# Minibinder mutants against a DUF5655 domain-containing protein

The target is a DUF5655 domain-containing protein from Alphaproteobacteria.

Target sequence: MFDWNRSCSYDEQHKRRFHMTARSRLKKLAAELALPPGSYDLRSNKAGIAVSGEITLHHDRAYIQVGQFGMSSGHGILIRTCKSRTDYTGGANHFVSLDMLDDVTALAAAVHAITGIGRNKTLSSDRRAA

Starting binder sequence: GMLTFEEIEKEAKKFFKKMKKKVKKMSREEAEKIFLKKYKKLMYKVKDPKDLFKVDEMFVQGYKEIFSFYD

Modelled complex:
Amino acid sequence: MFDWNRSCSYDEQHKRRFHMTARSRLKKLAAELALPPGSYDLRSNKAGIAVSGEITLHHDRAYIQVGQFGMSSGHGILIRTCKSRTDYTGGANHFVSLDMLDDVTALAAAVHAITGIGRNKTLSSDRRAA
Amino acid sequence: GMLTFEEIEKEAKKFFKKMKKKVKKMSREEAEKIFLKKYKKLMYKVKDPKDLFKVDEMFVQGYKEIFSFYD
């Protein structure tokens, strides 16, 4: 378990680990969703606006943003529908807790349910998104 | 729909002014529910994902200023 809610403020080692661990979890998320290689980009910005900086996953139909919020850790993962990898400012916002990075199976189910990207193995036989 | 930071800032500042009056007539628990509900509503409307952190910081500051009433 990673301490996602411990502030990265004035703690460079924790911030480096925050980014490394978040990227690792987002790679596992992409694998759980069975996203093809090259269908998404991972970016890390330690100098971003948030205290933690930002870690982002860019897909043609989804934008995922990870960072620390002061008001609530329940908003630390943004899952946004989008029209393209380069046009992610117009989609609908959905939020889940940073702690979901430690439950990638549940996070993948949420991402699939919200955005339709990838596969959810428990739902593949139903084909409800099709 | 989706709002720019400037639009959200205007709405949030009006809300903060109203909340400074309301806290005098309600419990901390009631005020927190109203404050968090507004936060969530505006966060869902943020057009640029990078503005989410600016909106959050603005609400953190607003909370401190308003809820100091209950200290």
């Amino acid at each position: 378990m990673f301490d996602w809610n411990r502030s990265c403020s004035y703690d460079e080692q924790h911030k480096r680990r925050f980014h490394m661990t978040a990227r690792s979890r987002l790679k596992k998320l992409a694998a759980e969703l069975a996203l093809p290689p090259g269908s998404y980009d991972l970016r890390s910005n330690k100098a971003g606006i948030a205290v933690s900086g930002e870690i982002t996953l860019h897909h043609d139909r989804a934008y995922i943003q990870v960072g620390q919020f002061g008001m609530s850790s329940g908003h630390g993962i943004l899952i946004r529908t989008c029209k393209s990898r380069t046009d992610y400012t117009g989609g609908a916002n959905h939020f889940v807790s940073l702690d979901m990075l430690d439950d990638v199976t549940a996070l993948a189910a949420a991402v699939h349910a919200i955005t339709g990207i990838g596969r959810n193995k428990t739902l593949s036989s139903d084909r409800r998104a099709a | 729909g989706m709002l720019t930071f400037e639009e959200i800032e205007k709405e949030a500042k009006k809300f903060f002014k109203k909340m400074k009056k309301k806290v005098k007539k309600m419990s901390r628990e009631e005020a927190e529910k109203i404050f968090l509900k507004k936060y969530k509503k505006l966060m869902y409307k943020v057009k640029d994902p990078k503005d989410l952190f600016k909106v959050d910081e603005m609400f953190v500051q607003g909370y401190k200023e308003i809820f100091s009433f209950y200290d």

All structures and binding effects here are computed predictions, and none has been tested experimentally.

## 1. D48E

Binder residue D48 sits in the loop between helices 2 and 3 and makes no consistent contact with the target. Lengthening it to glutamate leaves predicted affinity about the same.

E48 finds no steady partner either, which probably explains why the swap matters so little, although binder P49 loses its contact with target T89. The starting design remains the baseline.

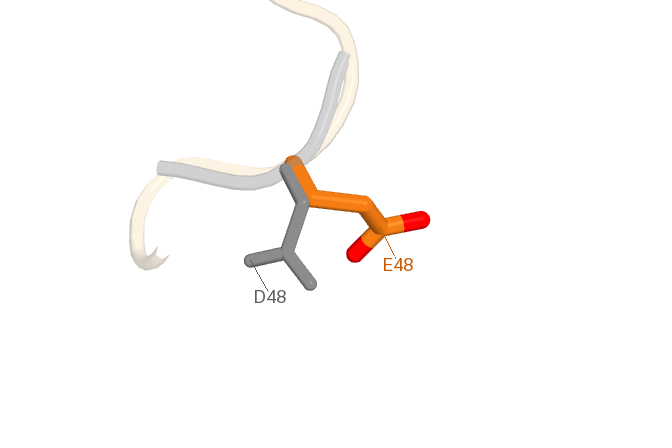
D48E, with the old side chain gray and the new one orange; target residues, blue in close-ups, are too distant to appear here. The close-ups each come from a single predicted structure, whose polar contacts are dashed; the text goes by what most predictions agree on, which may be fewer bonds.

## 2. F53M

F53, on binder helix 3, lies against target I49, A50, E54, Q65, G67 and F69. The model says F53M strengthens the interface.

M53 touches target V51 and F69, while binder Y39 loses target H75 and binder K54 loses target I49. Flexible methionine may fit this surface more comfortably than a rigid ring, despite reaching less of it. F53M enters the baseline.

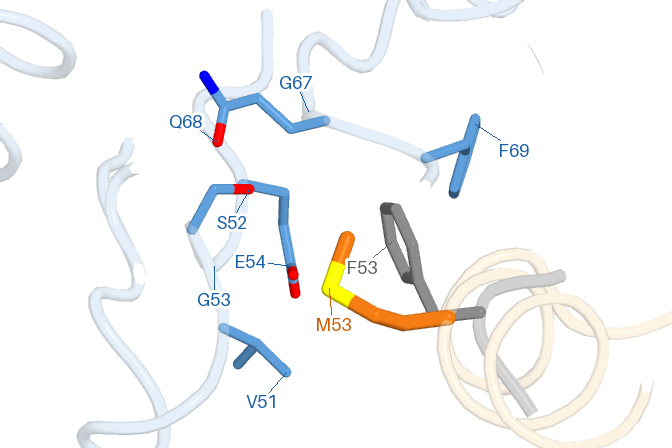
F53M with target V51, E54, G67, F69 and their neighbors.

## 3. Y39F/P49E

On binder helix 2, Y39 touches target M71 and S72. P49, at the start of helix 3, nestles among target Y63, L78, R80, Y88 and T89, and its backbone hydrogen-bonds to Q65. The predicted consequence of Y39F/P49E is much weaker binding.

The mutant cannot be placed reliably on the target. Putting a charge into proline's partly aromatic niche is a plausible cause, but the loss of the Y39 hydroxyl may also matter. Neither mutation is kept.

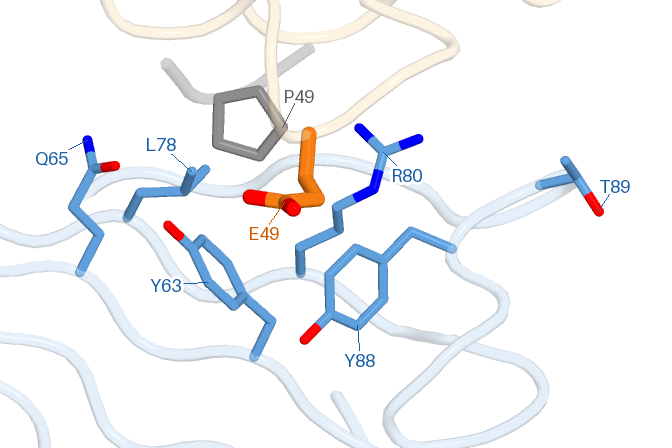
P49E with target Y63, Q65, L78, R80, Y88 and T89.

## 4. Y39L/P49D

Here leucine replaces the binder ring beside target M71 and S72, and aspartate replaces the proline facing target Y63 and L78. This mutant is predicted to associate far less readily than the baseline.

Again, no dependable bound arrangement emerges. Aspartate, like glutamate, may be a poor substitute for a compact nonpolar ring, though its effect cannot be separated from that of Y39L. The baseline stands.

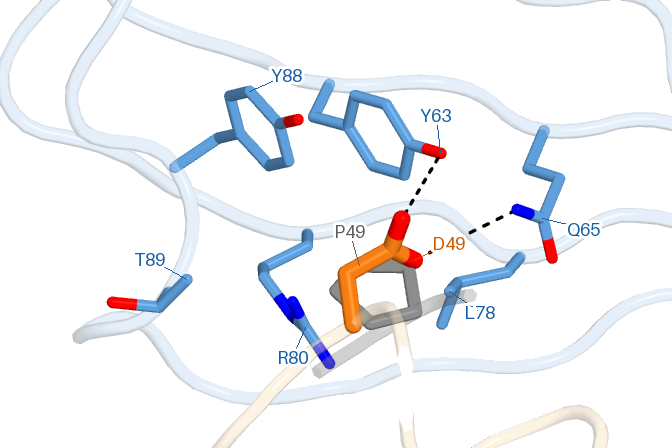
P49D with target Y63, Q65, L78, R80, Y88 and T89.

## 5. E57I

E57, on binder helix 3, rests against target V51. When E57I is introduced into the baseline, predicted binding improves.

I57 has the same partner, so the gain seems to lie in the chemistry of the contact. A valine side chain offers nothing to a carboxylate but makes a good neighbor for isoleucine. E57I is carried forward alongside F53M.

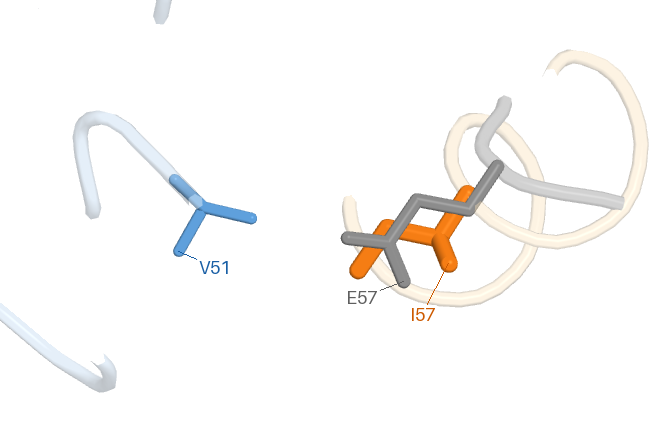
E57I beside target V51.

## 6. K40S/Y44D

Both positions lie on binder helix 2. K40 leans on target H75, while Y44 touches target N93 and F95 and hydrogen-bonds to N93 through its backbone. Together, K40S and Y44D raise predicted affinity.

S40 now hydrogen-bonds to target H75. D44 keeps the backbone bond but gives up the ring's packing. A short hydroxyl side chain may suit the histidine better than a long, positive one, although this mutant alone cannot assign the credit. Both mutations join the baseline.

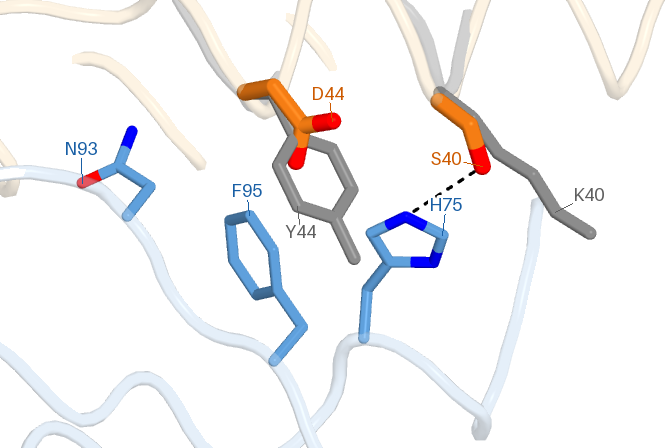
K40S/Y44D with target H75, N93 and F95.

## 7. M2Q/Y39Q

M2, near the binder's N-terminus, only grazes target R80, G91 and N93. In the current baseline, binder Y39 lies against target M71, S72 and H75. According to the model, M2Q/Y39Q greatly weakens the interface.

Q2 hydrogen-bonds to the backbone of target G91, and Q39 retains only M71. Binder D44 gains a bond to target H75, and binder Y63 reaches M71. However, binder M43 loses its hold on target N93 and F95, and binder D56 loses its bond to the M71 backbone. These losses may outweigh the additions. Both mutations are dropped.

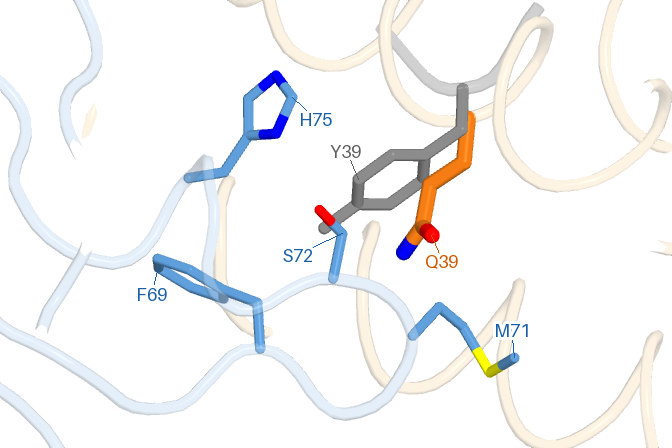
Y39Q with target F69, M71, S72 and H75.

## 8. L52Y

L52, on binder helix 3, fits into a hydrophobic patch formed by target F69, L78 and F95. The computed result of L52Y is sharply weakened binding.

Y52 keeps those partners and adds hydrogen bonds to target R80 and N93. Around it, binder S40 and M43 lose their respective bonds to target H75 and N93, and binder P49 loses L78. The larger ring probably pushes neighboring parts of the interface apart. L52 stays.

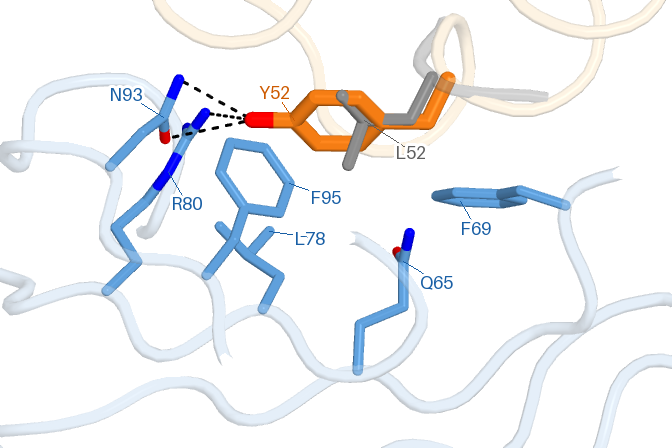
L52Y with target Q65, F69, L78, R80, N93 and F95.

## 9. S40A/F59K

Binder S40 hydrogen-bonds to target H75, and F59, on binder helix 3, touches target M71. The S40A/F59K mutant is expected to bind far less readily than the baseline.

The model finds no convincing placement, so there are no new contacts to interpret. Alanine cannot make serine's side-chain bond, and lysine puts a charge where a ring met methionine. Either could be responsible, and neither is kept.

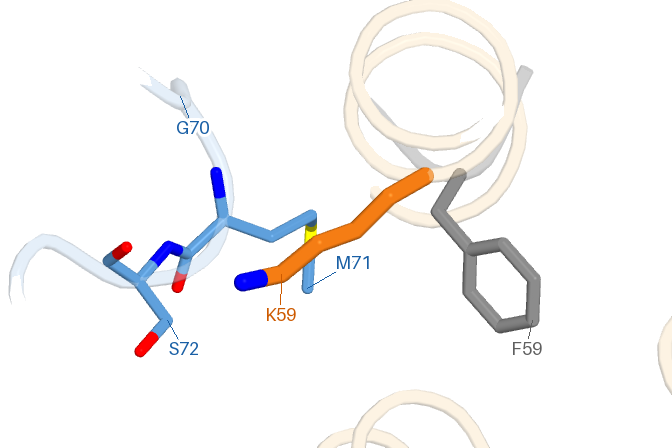
F59K, with the mutant superimposed on the baseline's pose, beside target G70, M71 and S72.

## 10. D44Y

Binder D44 engages the target only through a backbone hydrogen bond to N93. When D44Y restores the original tyrosine, predicted binding holds about steady.

Y44 retains that bond and recovers its packing against target N93 and F95, with no clear benefit. This suggests that the choice between these side chains matters little and that K40S supplied the gain in mutant 6. The baseline keeps D44.

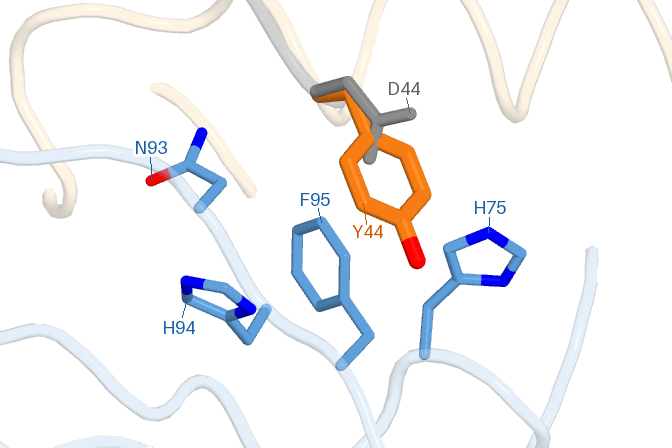
D44Y with target H75, N93, H94 and F95.

## 11. S40D/M43V

On binder helix 2, S40 bonds to target H75. One turn along, M43 touches target F69, H75 and F95, with its backbone bonded to N93. S40D/M43V lowers predicted affinity.

D40 still bonds to the histidine, and V43 keeps everything except target F69. The shorter reach of valine is a reasonable explanation, but the new charge at position 40 could also contribute. The baseline is unchanged.

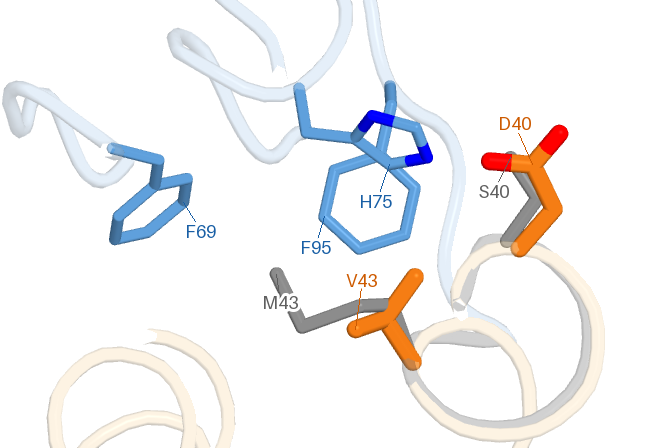
S40D/M43V with target F69, H75 and F95.

## 12. V46Y/V60F

V46, in the binder loop after helix 2, makes backbone hydrogen bonds to target R80 and N93. V60, on binder helix 3, sits against target G70 and M71. The model indicates that V46Y/V60F severely weakens the interface.

No trustworthy complex is predicted. Both mutations replace a small side chain with an aromatic ring, so crowding is possible, but there are no contacts to show where. Both valines stay.

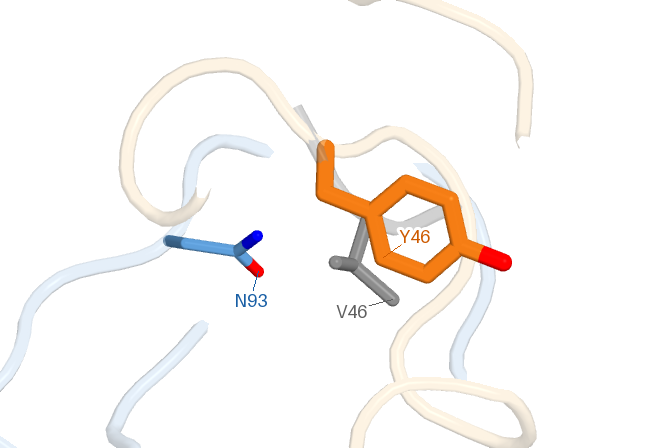
V46Y beside target N93.

## 13. V46M/L52I

Binder V46 holds target R80 and N93 through its backbone, while binder L52 meets target F69, L78 and F95. The modeled consequence of V46M/L52I is a large loss of binding.

M46 preserves the backbone bonds. I52 no longer reaches target L78, and binder P49 loses both L78 and T89. Isoleucine branches closer to the backbone than leucine and may fill the patch poorly, though a cost from V46M cannot be excluded. Neither mutation is adopted.

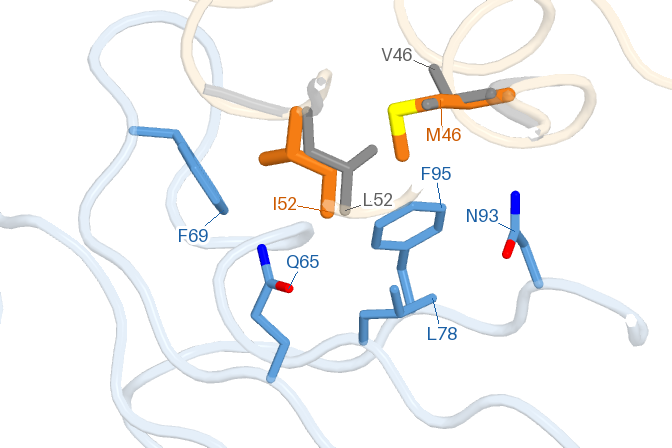
V46M/L52I with target Q65, F69, L78, N93 and F95.

## 14. Y39E

Binder Y39 spans target M71, S72 and H75. With glutamate in its place, the binder is predicted to associate much less readily than the baseline.

E39 touches target G70 and M71 and hydrogen-bonds to the M71 backbone, while binder D56 loses its own bond to that backbone. Binder F59 also loses M71, and binder V60 loses G70. Replacing the ring appears to unsettle the whole group of residues around this target loop. Y39 is retained.

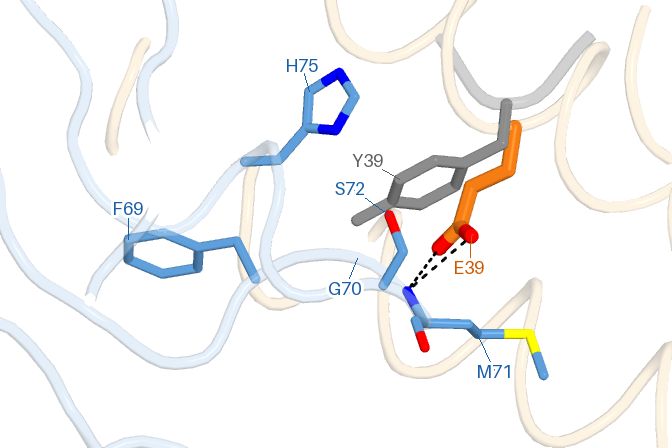
Y39E with target F69, G70, M71, S72 and H75.

## 15. I57T

Binder I57 contacts target V51. When I57T is introduced, predicted binding stays roughly level.

T57 only brushes the valine, while binder M53 picks up target G53 and binder Y63 picks up target M71. These contacts may compensate. Alternatively, the gain in mutant 5 may owe more to removing glutamate than to adding hydrophobic bulk. The baseline keeps I57.

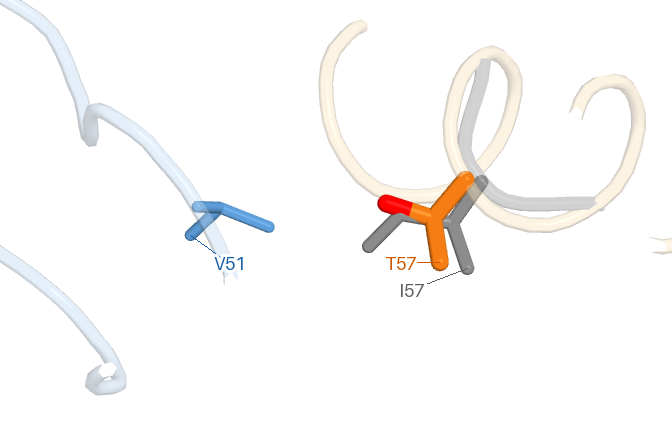
I57T beside target V51.

## 16. V60Y

Binder V60 rests on the target loop at G70 and M71. V60Y leaves predicted affinity essentially unchanged.

Y60 keeps both partners, and binder D56 and Y63 gain packing against target M71. The position seems to have room for a ring, which points toward V46Y as the problem in mutant 12, although that mutant carries phenylalanine at 60. V60 remains in the baseline.

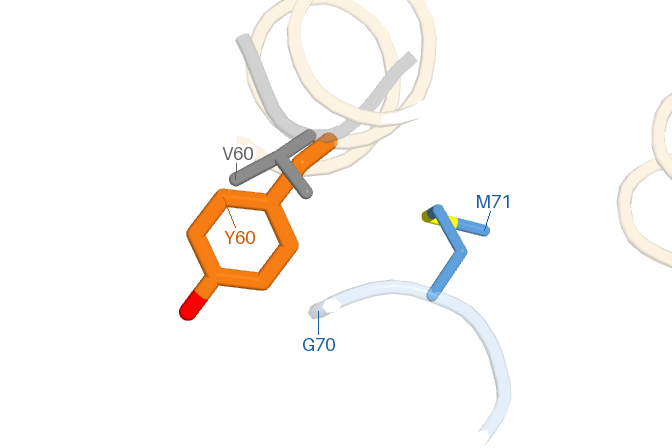
V60Y with target G70 and M71.

## 17. Y39Q

Binder Y39, which touches target M71, S72 and H75, now becomes glutamine with M2 left in place. The model says Y39Q alone greatly weakens the interface.

Like E39, Q39 touches target G70 and M71 and bonds to the M71 backbone. Binder D56 loses its bond there, and binder F59 loses its M71 contact. Since glutamine is neutral, the missing tyrosine explains both results better than charge does. Y39Q could also account for the outcome of mutant 7. It is not kept.

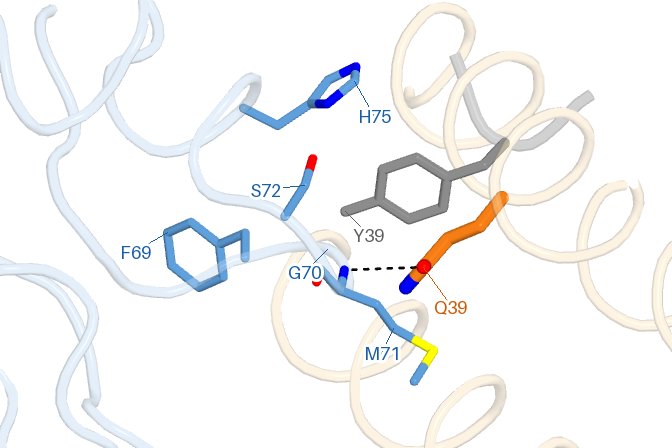
Y39Q with target F69, G70, M71, S72 and H75.

## Final design and what the predictions favor

The best design is K40S/Y44D/F53M/E57I, the baseline since mutant 6. It is predicted to bind far better than the starting design, and its interface is modeled with confidence.

Final binder sequence: GMLTFEEIEKEAKKFFKKMKKKVKKMSREEAEKIFLKKYSKLMDKVKDPKDLMKVDIMFVQGYKEIFSFYD

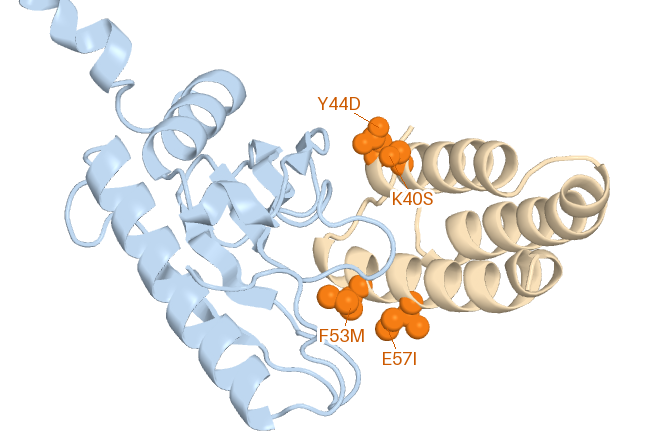
The final complex, with the target pale blue, the binder pale orange and the side chains changed by K40S/Y44D/F53M/E57I as orange spheres.

The predictions favor closely fitted nonpolar side chains over target F69, L78 and F95. The binder covers this patch with M43, L52 and M53, with P49 extending the contact to target Y63. Shape seems to matter more than size: methionine outperforms phenylalanine at 53, and tyrosine at 52 is costly despite its extra hydrogen bonds.

Around target M71, the favored arrangement is binder F35, Y39, F59 and V60, with D56 bonding to the target backbone at G70 and M71. The evidence is clearest for keeping tyrosine at 39 and avoiding glutamate or glutamine there. Target R80 and N93 are held by the binder backbone at positions 43, 44, 46 and 47, so the shape of that stretch is probably worth preserving.

Elsewhere, the predictions favor serine at binder position 40, facing target H75, and an uncharged residue such as isoleucine or threonine at 57, facing target V51. Binder positions 44, 48 and 60 tolerate the single mutations tried. Acidic residues at 49, larger residues at 46, valine at 43, isoleucine at 52 and lysine at 59 are provisionally best avoided, bearing in mind that each appears only alongside a second mutation.